# Side-chain swaps in a minibinder against a WYL domain-containing protein

The target is a WYL domain-containing protein from Hyphomicrobiales.

Target sequence: MQSATYTLFRNAILGEQQVVCHYDGRLRELCPHIIGTNRRGEEVVLAWQFAGESSGPLPQWRCLKLANVSNARTREGRWHEGGSHRSTQTCVSEIDLDINVHVRKRR

Starting binder sequence: MKKEIMEQIKRFIEMVEKNLGSPEEVKKALDRLEDSVDAFFYNVGVDPSYSEEEKQKIKKAVVAFLDKIDKGASLKEIVEALKVLLRVLYSV

The two are predicted to dock like this:
Amino acid sequence: MQSATYTLFRNAILGEQQVVCHYDGRLRELCPHIIGTNRRGEEVVLAWQFAGESSGPLPQWRCLKLANVSNARTREGRWHEGGSHRSTQTCVSEIDLDINVHVRKRR
Amino acid sequence: MKKEIMEQIKRFIEMVEKNLGSPEEVKKALDRLEDSVDAFFYNVGVDPSYSEEEKQKIKKAVVAFLDKIDKGASLKEIVEALKVLLRVLYSV
């Protein structure tokens, strides 16, 4: 059974919505791209962080374990595309939804 | 970024080698480091400033580290995989 946080992020991918949340106590403003589970069956999302708190430069990709997310909400706003090409990624092992495959068409 | 992930790796290695922190704190630090490595690898993959050779070197070291985690390897084995990754990152 998928968590409420998982459902929220999944719906955000389908609707191309931003997600605002806290991760390890830091504010994150994200465009989620790929959601599913890792090899250990934990719920994970690969998301583009375009704003919020970061010790390093923004924007950048984040791999978030959804159990560590709090206070998540969706928000309408500009979609921040992190990249247009496919690359190997290790965050999400069993992909449920990938925005570039299941939602956005190449135009 | 490369610099940020290298510092995070160094801090984890120091934590393990100097026996710093509780077992719970070490587990949490490793969990965070795994997330950071997964994200870093994708950031490298989409970054045209890395050559394909550099991307493949990084991929090999990242996959080796992640495999140790997935197989429940000892902290010593995980640290050794991280040292290999760190050496690769210094070379690129």

All structures and effects on binding described here are computed predictions, not laboratory measurements.

Round 1. The swap Ala39→Leu, in the binder's second helix, ranks far lower than the starting design, which is the reference until a variant outranks it. Ala39 rests against the target's Arg62, whereas with leucine the model finds no reliable way to place the binder. The likely reason is that this spot has room for a methyl group and little more.

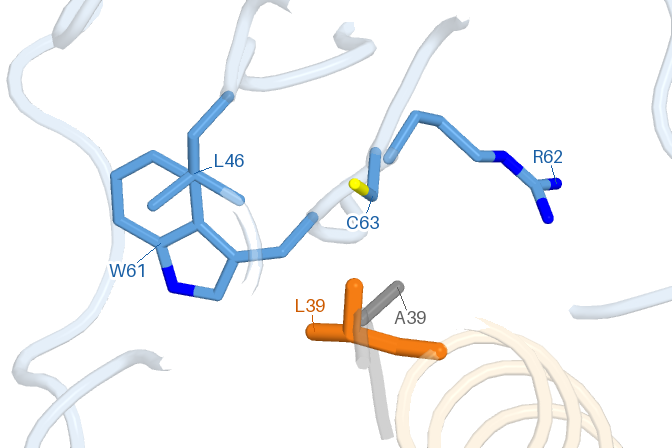
Ala39→Leu, with the old side chain in gray, the new one in orange and the target's Leu46, Trp61, Arg62 and Cys63 in blue. These views use one predicted model apiece and draw its polar contacts as dashes; only those that persist from model to model count as bonds in the text.

Round 2. Asp31→Asn/Asp38→Trp is predicted to weaken binding greatly and is dropped. On helix 2, Asp31 forms a salt bridge and a backbone hydrogen bond with the target's Lys65, while Asp38 fits against the target's Cys63, Thr90 and Cys91 and hydrogen-bonds to that threonine. The variant yields no dependable complex. A bulky indole could well crowd the site of Asp38, though neither swap is tested alone.

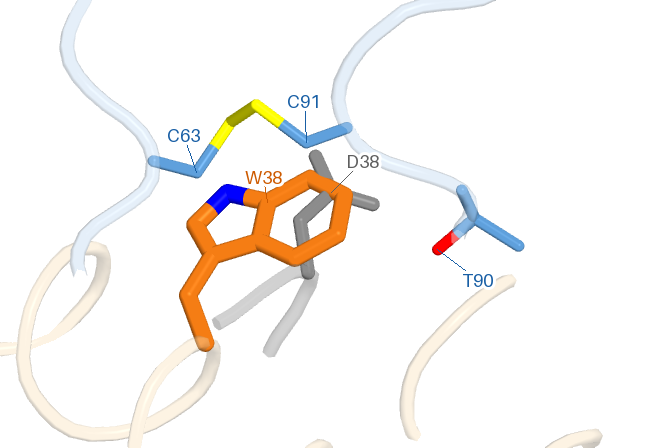
Asp38→Trp beside the target's Cys63, Thr90 and Cys91.

Round 3. With Ala39→Ile, the design is far less likely to bind, by the model, so alanine stays. As with leucine, a complex in which binder residue 39 meets the target's Arg62 gives way to an uncertain one. Differently branched side chains fare alike, which suggests that size is the problem.

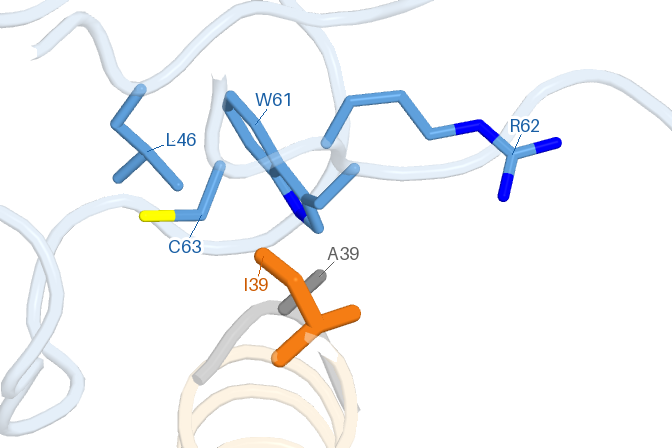
Ala39→Ile with the target's Leu46, Trp61, Arg62 and Cys63.

Round 4. Tyr42→Gln/Gly45→Leu is far inferior by the score and is set aside. Tyr42 reaches from helix 2 to the target's Leu46 and Trp61, both on strands, and to its loop residues Ser87, Thr88 and Gln89. Gly45 only grazes the target's Ser87. The variant cannot be placed with confidence, plausibly because glutamine lacks the ring's broad packing surface, although the added leucine may contribute.

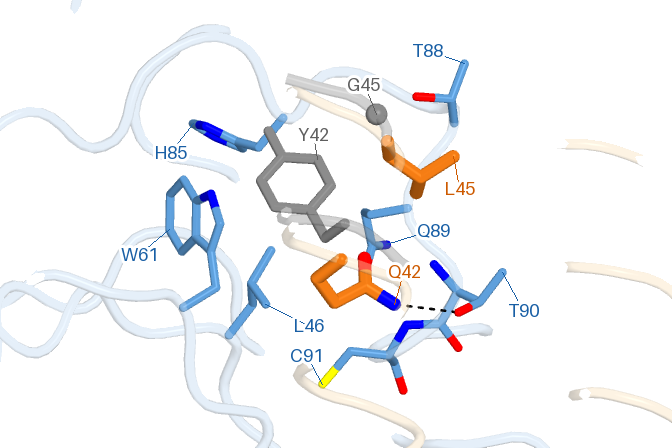
Tyr42→Gln/Gly45→Leu among target residues including Leu46, Trp61, His85 and Thr88.

Round 5. After Val46→Thr, predicted binding is essentially unchanged, and the reference stands. Valine, late in helix 2, lies against the target's His85, while the similarly sized threonine hydrogen-bonds to the target's Trp61. Elsewhere, binder Asp35 loses its hydrogen bond to the target's Tyr23. A new polar contact need not be a net gain, since the groups involved must first give up water.

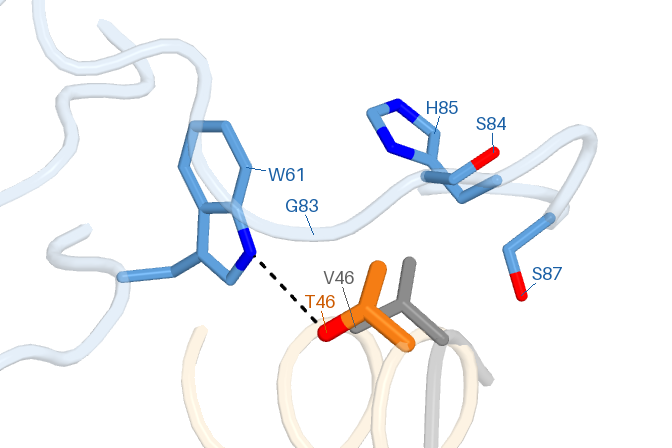
Val46→Thr near the target's Trp61, Ser84, His85 and Ser87.

Round 6. Arg32→Lys/Asn43→His/Gly45→Asn ranks about level with the reference and is not kept. Arg32 forms a salt bridge with the target's Asp24, and Asn43 hydrogen-bonds to the backbone of the target's Trp61, but their replacements hardly reach these partners. In exchange, Asn45 bonds to the backbone of the target's Thr88, binder Glu4 bonds to the target's Gln60, and binder Ala39 meets Trp61. The gains and losses may cancel.

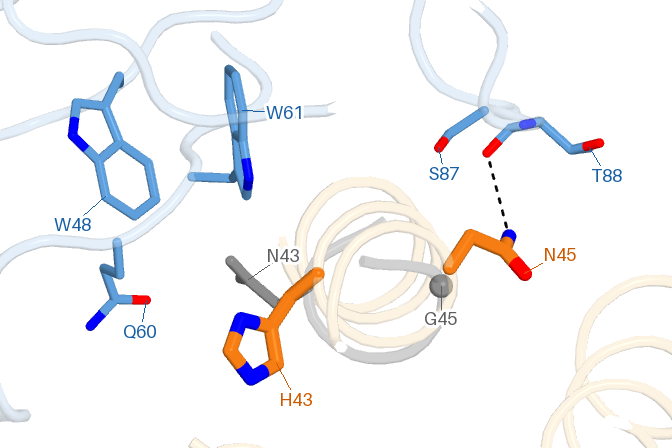
Asn43→His/Gly45→Asn with the target's Gln60, Trp61, Ser87 and Thr88.

Round 7. Asp31→Met/Asp70→Tyr leaves predicted binding about where it was, so the starting design remains the reference. Met31 still touches the target's Lys65 without the salt bridge or backbone hydrogen bond, and it no longer puts a negative charge near the target's Glu42. On helix 3, Tyr70 lies against the target's Arg39 and Arg40, replacing the salt bridges of Asp70. Binder Asp67 now pairs with Arg39, which may offset some of the loss.

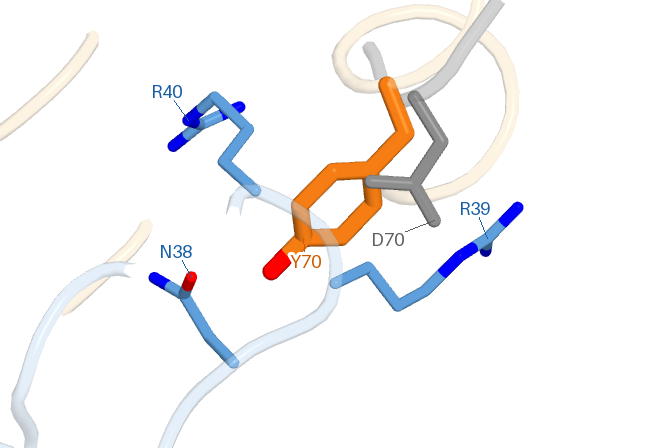
Asp70→Tyr beside the target's Asn38, Arg39 and Arg40.

Round 8. Asp70→Asn is predicted to strengthen binding, and the variant becomes the reference. Asparagine stays against the target's Arg39 and hydrogen-bonds to its Arg40, giving up the salt bridges to these loop residues. The contacts alone do not explain the gain. One possibility is that a neutral amide is cheaper to strip of water than a carboxylate, yet still offers arginine an oxygen.

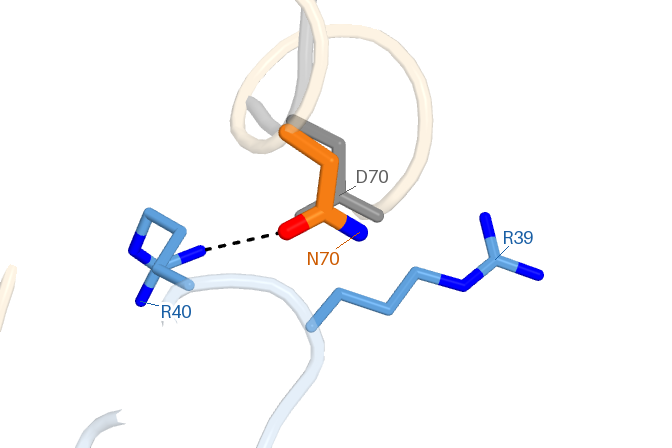
Asp70→Asn facing the target's Arg39 and Arg40.

Round 9. Predicted binding is reduced by Glu4→Asp/Asn70→Ser, and neither swap is carried forward. In the reference, Glu4 on helix 1 hydrogen-bonds to the target's Ser55, whereas Asp4 makes no lasting contact. Ser70 only brushes the target's Arg39 and Arg40 and lacks the hydrogen bond of Asn70. Both side chains appear too short for their partners, but their shares of the loss cannot be separated.

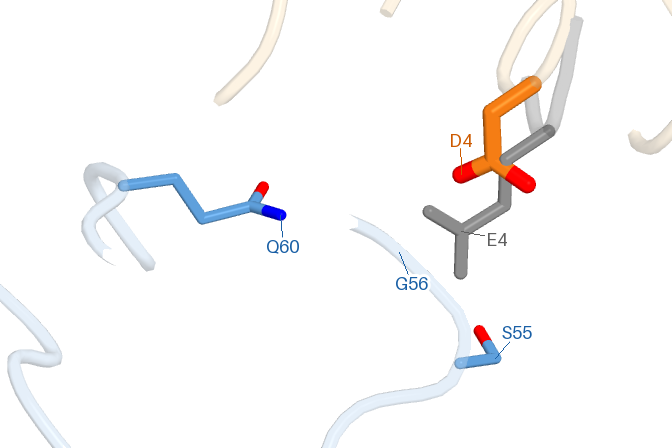
Glu4→Asp near the target's Ser55, Gly56 and Gln60.

Round 10. Asp31→His is neither superior nor inferior by the score to any clear degree, and the reference holds. Histidine gives up the aspartate's links to the target's Lys65 and Asn68 and leans on its Arg40. Nearby charges change partners, with binder Glu34 leaving Lys65 and pairing with the target's Arg39, and binder Asp35 pairing with Arg40. This charged patch seems able to rearrange at little cost.

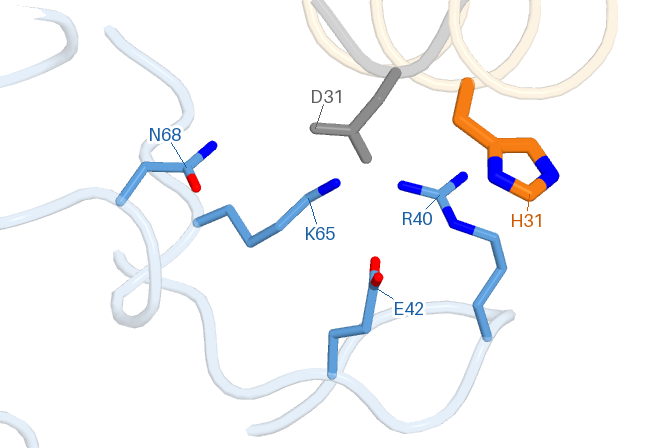
Asp31→His among the target's Arg40, Glu42, Lys65 and Asn68.

Round 11. Val46→Leu/Ile69→Phe ranks far higher, and both swaps join Asn70 in a new reference. Where Val46 met the target's Ser84 in the previous reference, the longer leucine lies against its Trp61, His85 and Ser87. On helix 3, Ile69 scarcely reaches the target's Arg40, but Phe69 settles against it, as aromatic rings often do with arginine. Fuller packing at either site could account for the gain, which comes even though binder Asp35 loses its salt bridge to the target's Lys65.

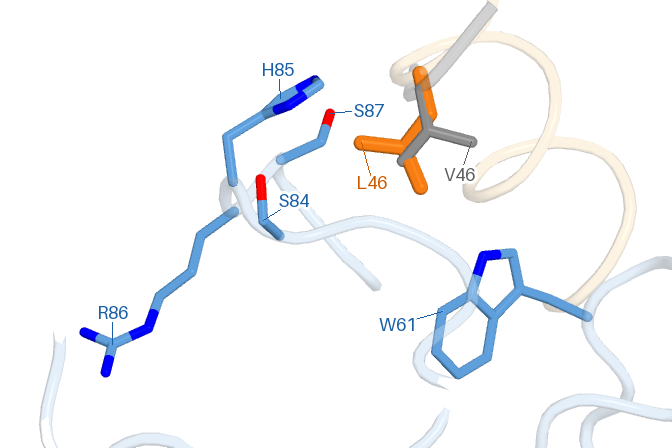
Val46→Leu with the target's Trp61 and its loop from Ser84 to Ser87.

Round 12. Met1→Trp/Asn43→Asp makes the design far less likely to bind, by the model, and is discarded. Met1 only skims the target's Pro57, while Trp1 gains contact with its Gln60. Asp43, however, loses the hydrogen bond to the backbone of the target's Trp61, and binder Asp31 loses its backbone bond to the target's Lys65. A carboxylate cannot donate a hydrogen bond as an amide does and may be unwelcome beside that backbone, although the tryptophan could share the blame.

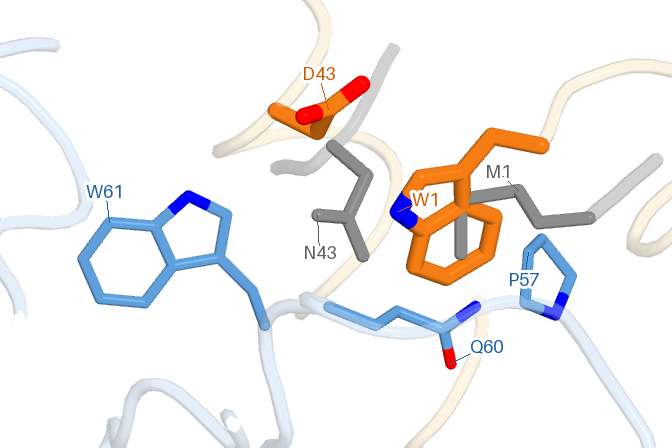
Met1→Trp/Asn43→Asp beside the target's Pro57, Gln60 and Trp61.

Round 13. With Asp31→Glu/Phe41→Ser/Phe69→Gln, predicted binding is sharply reduced, and the reference is retained. No trustworthy complex emerges. In the reference, Asp31 engages the target's Lys65, Phe41 covers its Thr88 and Thr90, and Phe69 rests on its Arg40. Since binder position 31 has tolerated other residues, removal of the aromatic rings is the likelier cause.

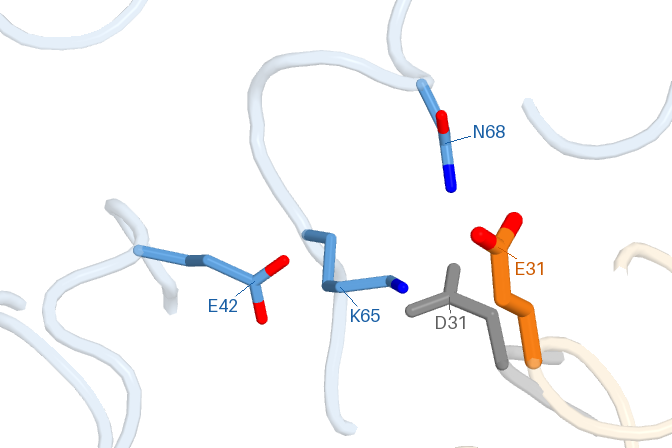
Asp31→Glu near the target's Glu42, Lys65 and Asn68.

Round 14. Arg32→Asn/Tyr42→Trp/Asn43→Leu ranks far below the reference and goes no further. The swaps disturb the salt bridge from Arg32 to the target's Asp24, the fit of Tyr42 between the target's strands and loop, and the bond from Asn43 to the backbone of the target's Trp61. Tryptophan may be too large for the tyrosine's place, but the binder's position is too uncertain to tell.

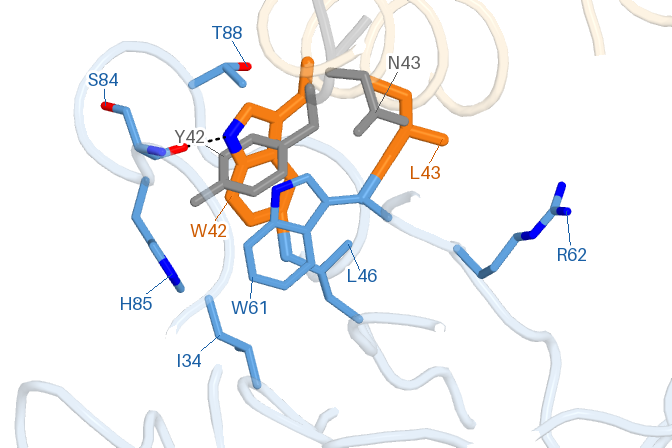
Tyr42→Trp/Asn43→Leu amid target residues including Leu46, Trp61, Arg62 and Thr88.

Round 15. Leu66→Asn is predicted to weaken binding severely, so leucine stays. From helix 3, Leu66 presses on the target's Thr90, whereas asparagine makes only glancing contact with that residue and the target's Arg39. Binder Asp35 regains its salt bridge to the target's Lys65 without rescuing the design. Thr90 also meets binder Asp38 and Phe41, and a nonpolar side chain at position 66 probably helps to enclose it.

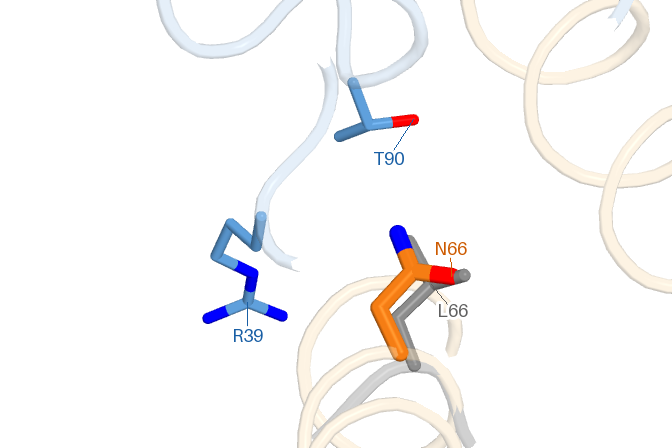
Leu66→Asn with the target's Arg39 and Thr90.

Round 16. Tyr42→Gln, now on its own, is far inferior by the score and is rejected. Without the ring that lies against the target's Leu46, Trp61 and Ser87 to Gln89, the model cannot settle on a bound arrangement. This swap alone is enough for a large predicted loss, so the result of round 4 need not depend on the leucine at binder position 45.

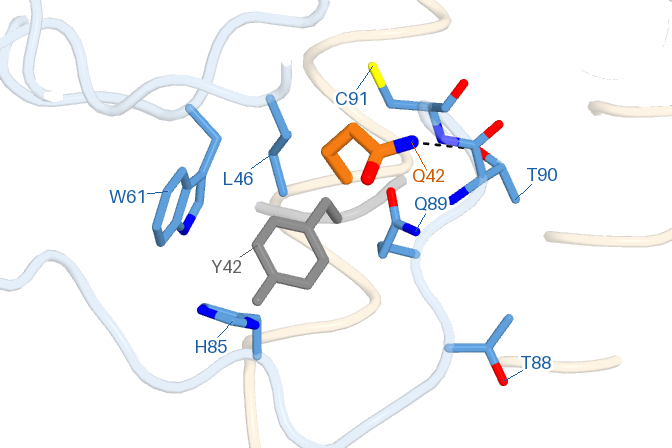
Tyr42→Gln among target residues including Leu46, Trp61, Thr88 and Gln89.

Round 17. Gly21→Ser/Phe41→Gly/Tyr42→Phe greatly reduces predicted binding, leaving the reference in place. The complex is again poorly defined. Gly21 sits in a binder loop with no steady partner on the target. Glycine at position 41 removes the ring that covers the target's Thr88 and Thr90 and may loosen helix 2, while Phe42 lacks only the tyrosine's hydroxyl. Losing Phe41 is a plausible cause, and whether the hydroxyl matters remains open.

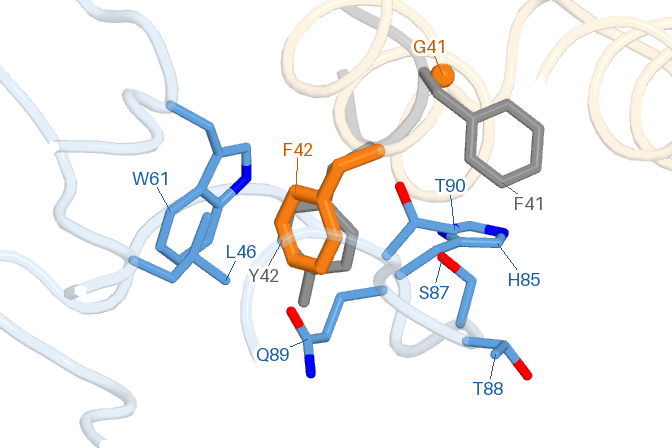
Phe41→Gly/Tyr42→Phe with the target's Leu46, Trp61 and Ser87 to Thr90.

Round 18. By the model, Asp31→Glu/Arg32→Asn/Tyr42→Arg is much less likely to bind, and it is not adopted. The original residues contact, respectively, the target's Lys65, its Asp24 and the surface around its Trp61, while the variant has no convincing placement. A flexible, charged arginine is probably a poor substitute for the tyrosine ring, in keeping with round 16, though the other swaps may add to the loss.

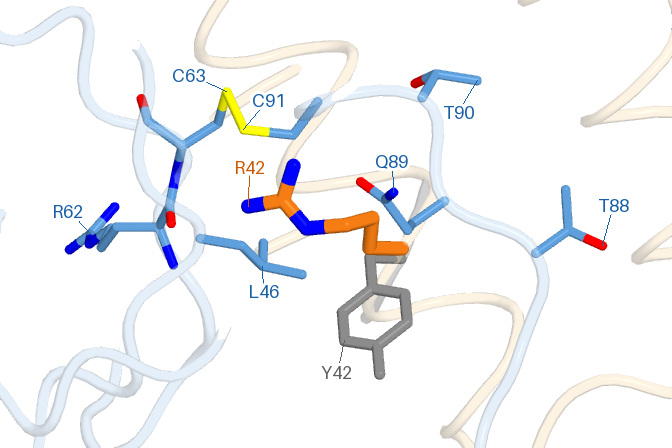
Tyr42→Arg, with the variant laid onto the earlier design's pose, near target residues including Leu46, Arg62, Cys63 and Thr90.

Round 19. Predicted binding is improved by Asp38→Asn/Asn43→Ser/Leu46→Val, which becomes the reference. Asn38 keeps the aspartate's contacts with the target's Cys63, Thr90 and Cys91, including the hydrogen bond to Thr90. Ser43 and Val46 touch the region around the target's Trp61 only lightly, and the backbone bond made by Asn43 is gone. Elsewhere, binder Met1 meets the target's Gln60, and binder Asp35 pairs again with the target's Lys65. The swapped residues' contacts do not explain the gain. Removing a charge from the close-packed position 38 may outweigh the lost contacts, but no variant isolates that swap.

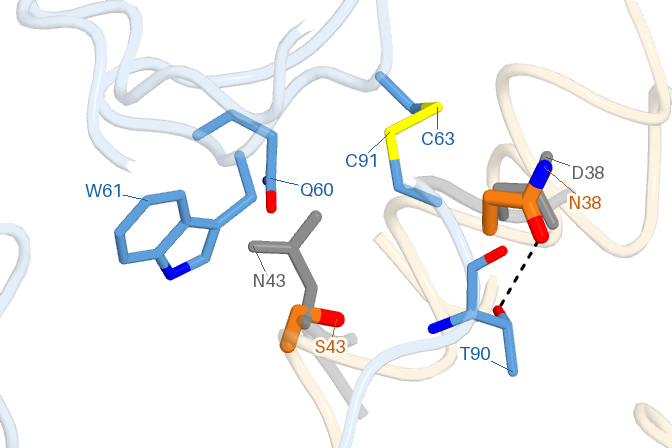
Asp38→Asn/Asn43→Ser with the target's Gln60, Trp61, Cys63, Thr90 and Cys91.

The best design overall is the reference from round 19. It differs from the starting design by Asp38→Asn/Asn43→Ser/Ile69→Phe/Asp70→Asn, ranks far higher, and has a confidently predicted interface.

Its sequence: MKKEIMEQIKRFIEMVEKNLGSPEEVKKALDRLEDSVNAFFYSVGVDPSYSEEEKQKIKKAVVAFLDKFNKGASLKEIVEALKVLLRVLYSV

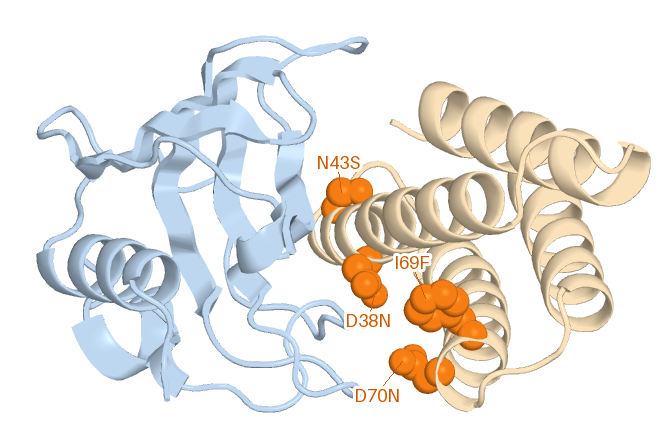
The whole final complex, with the target in pale blue, the binder in pale orange and the side chains that differ from the start as orange spheres.

Against this target, the predictions favor a binder whose second helix fits closely along the target's Trp61 to Cys63 and its loop from Ser87 to Cys91. On the binder, that means tyrosine at position 42, a small alanine at 39, and a nonpolar leucine at 66 reaching from helix 3 to the target's Thr90, each supported by a swap made alone. Combined swaps also point to an aromatic ring at 41 and a compact hydrogen-bonding residue at 38, which is asparagine in the best design. Opposite the target's Arg39 and Arg40, the model prefers neutral asparagine to aspartate at binder position 70. Phenylalanine at 69 appears to suit the same patch, although its effect is never isolated.

The predictions allow more freedom at binder positions 31 and 46, and they accept lysine at 32 and histidine or serine at 43 in the company of other swaps. They disfavor bulk at 39, glutamine in place of the ring at 42 and a polar amide at 66. With less certainty, they also argue against a large residue at 38, a small one at 41, a negative charge at 43, and shortening the side chains at 4 and 70 together.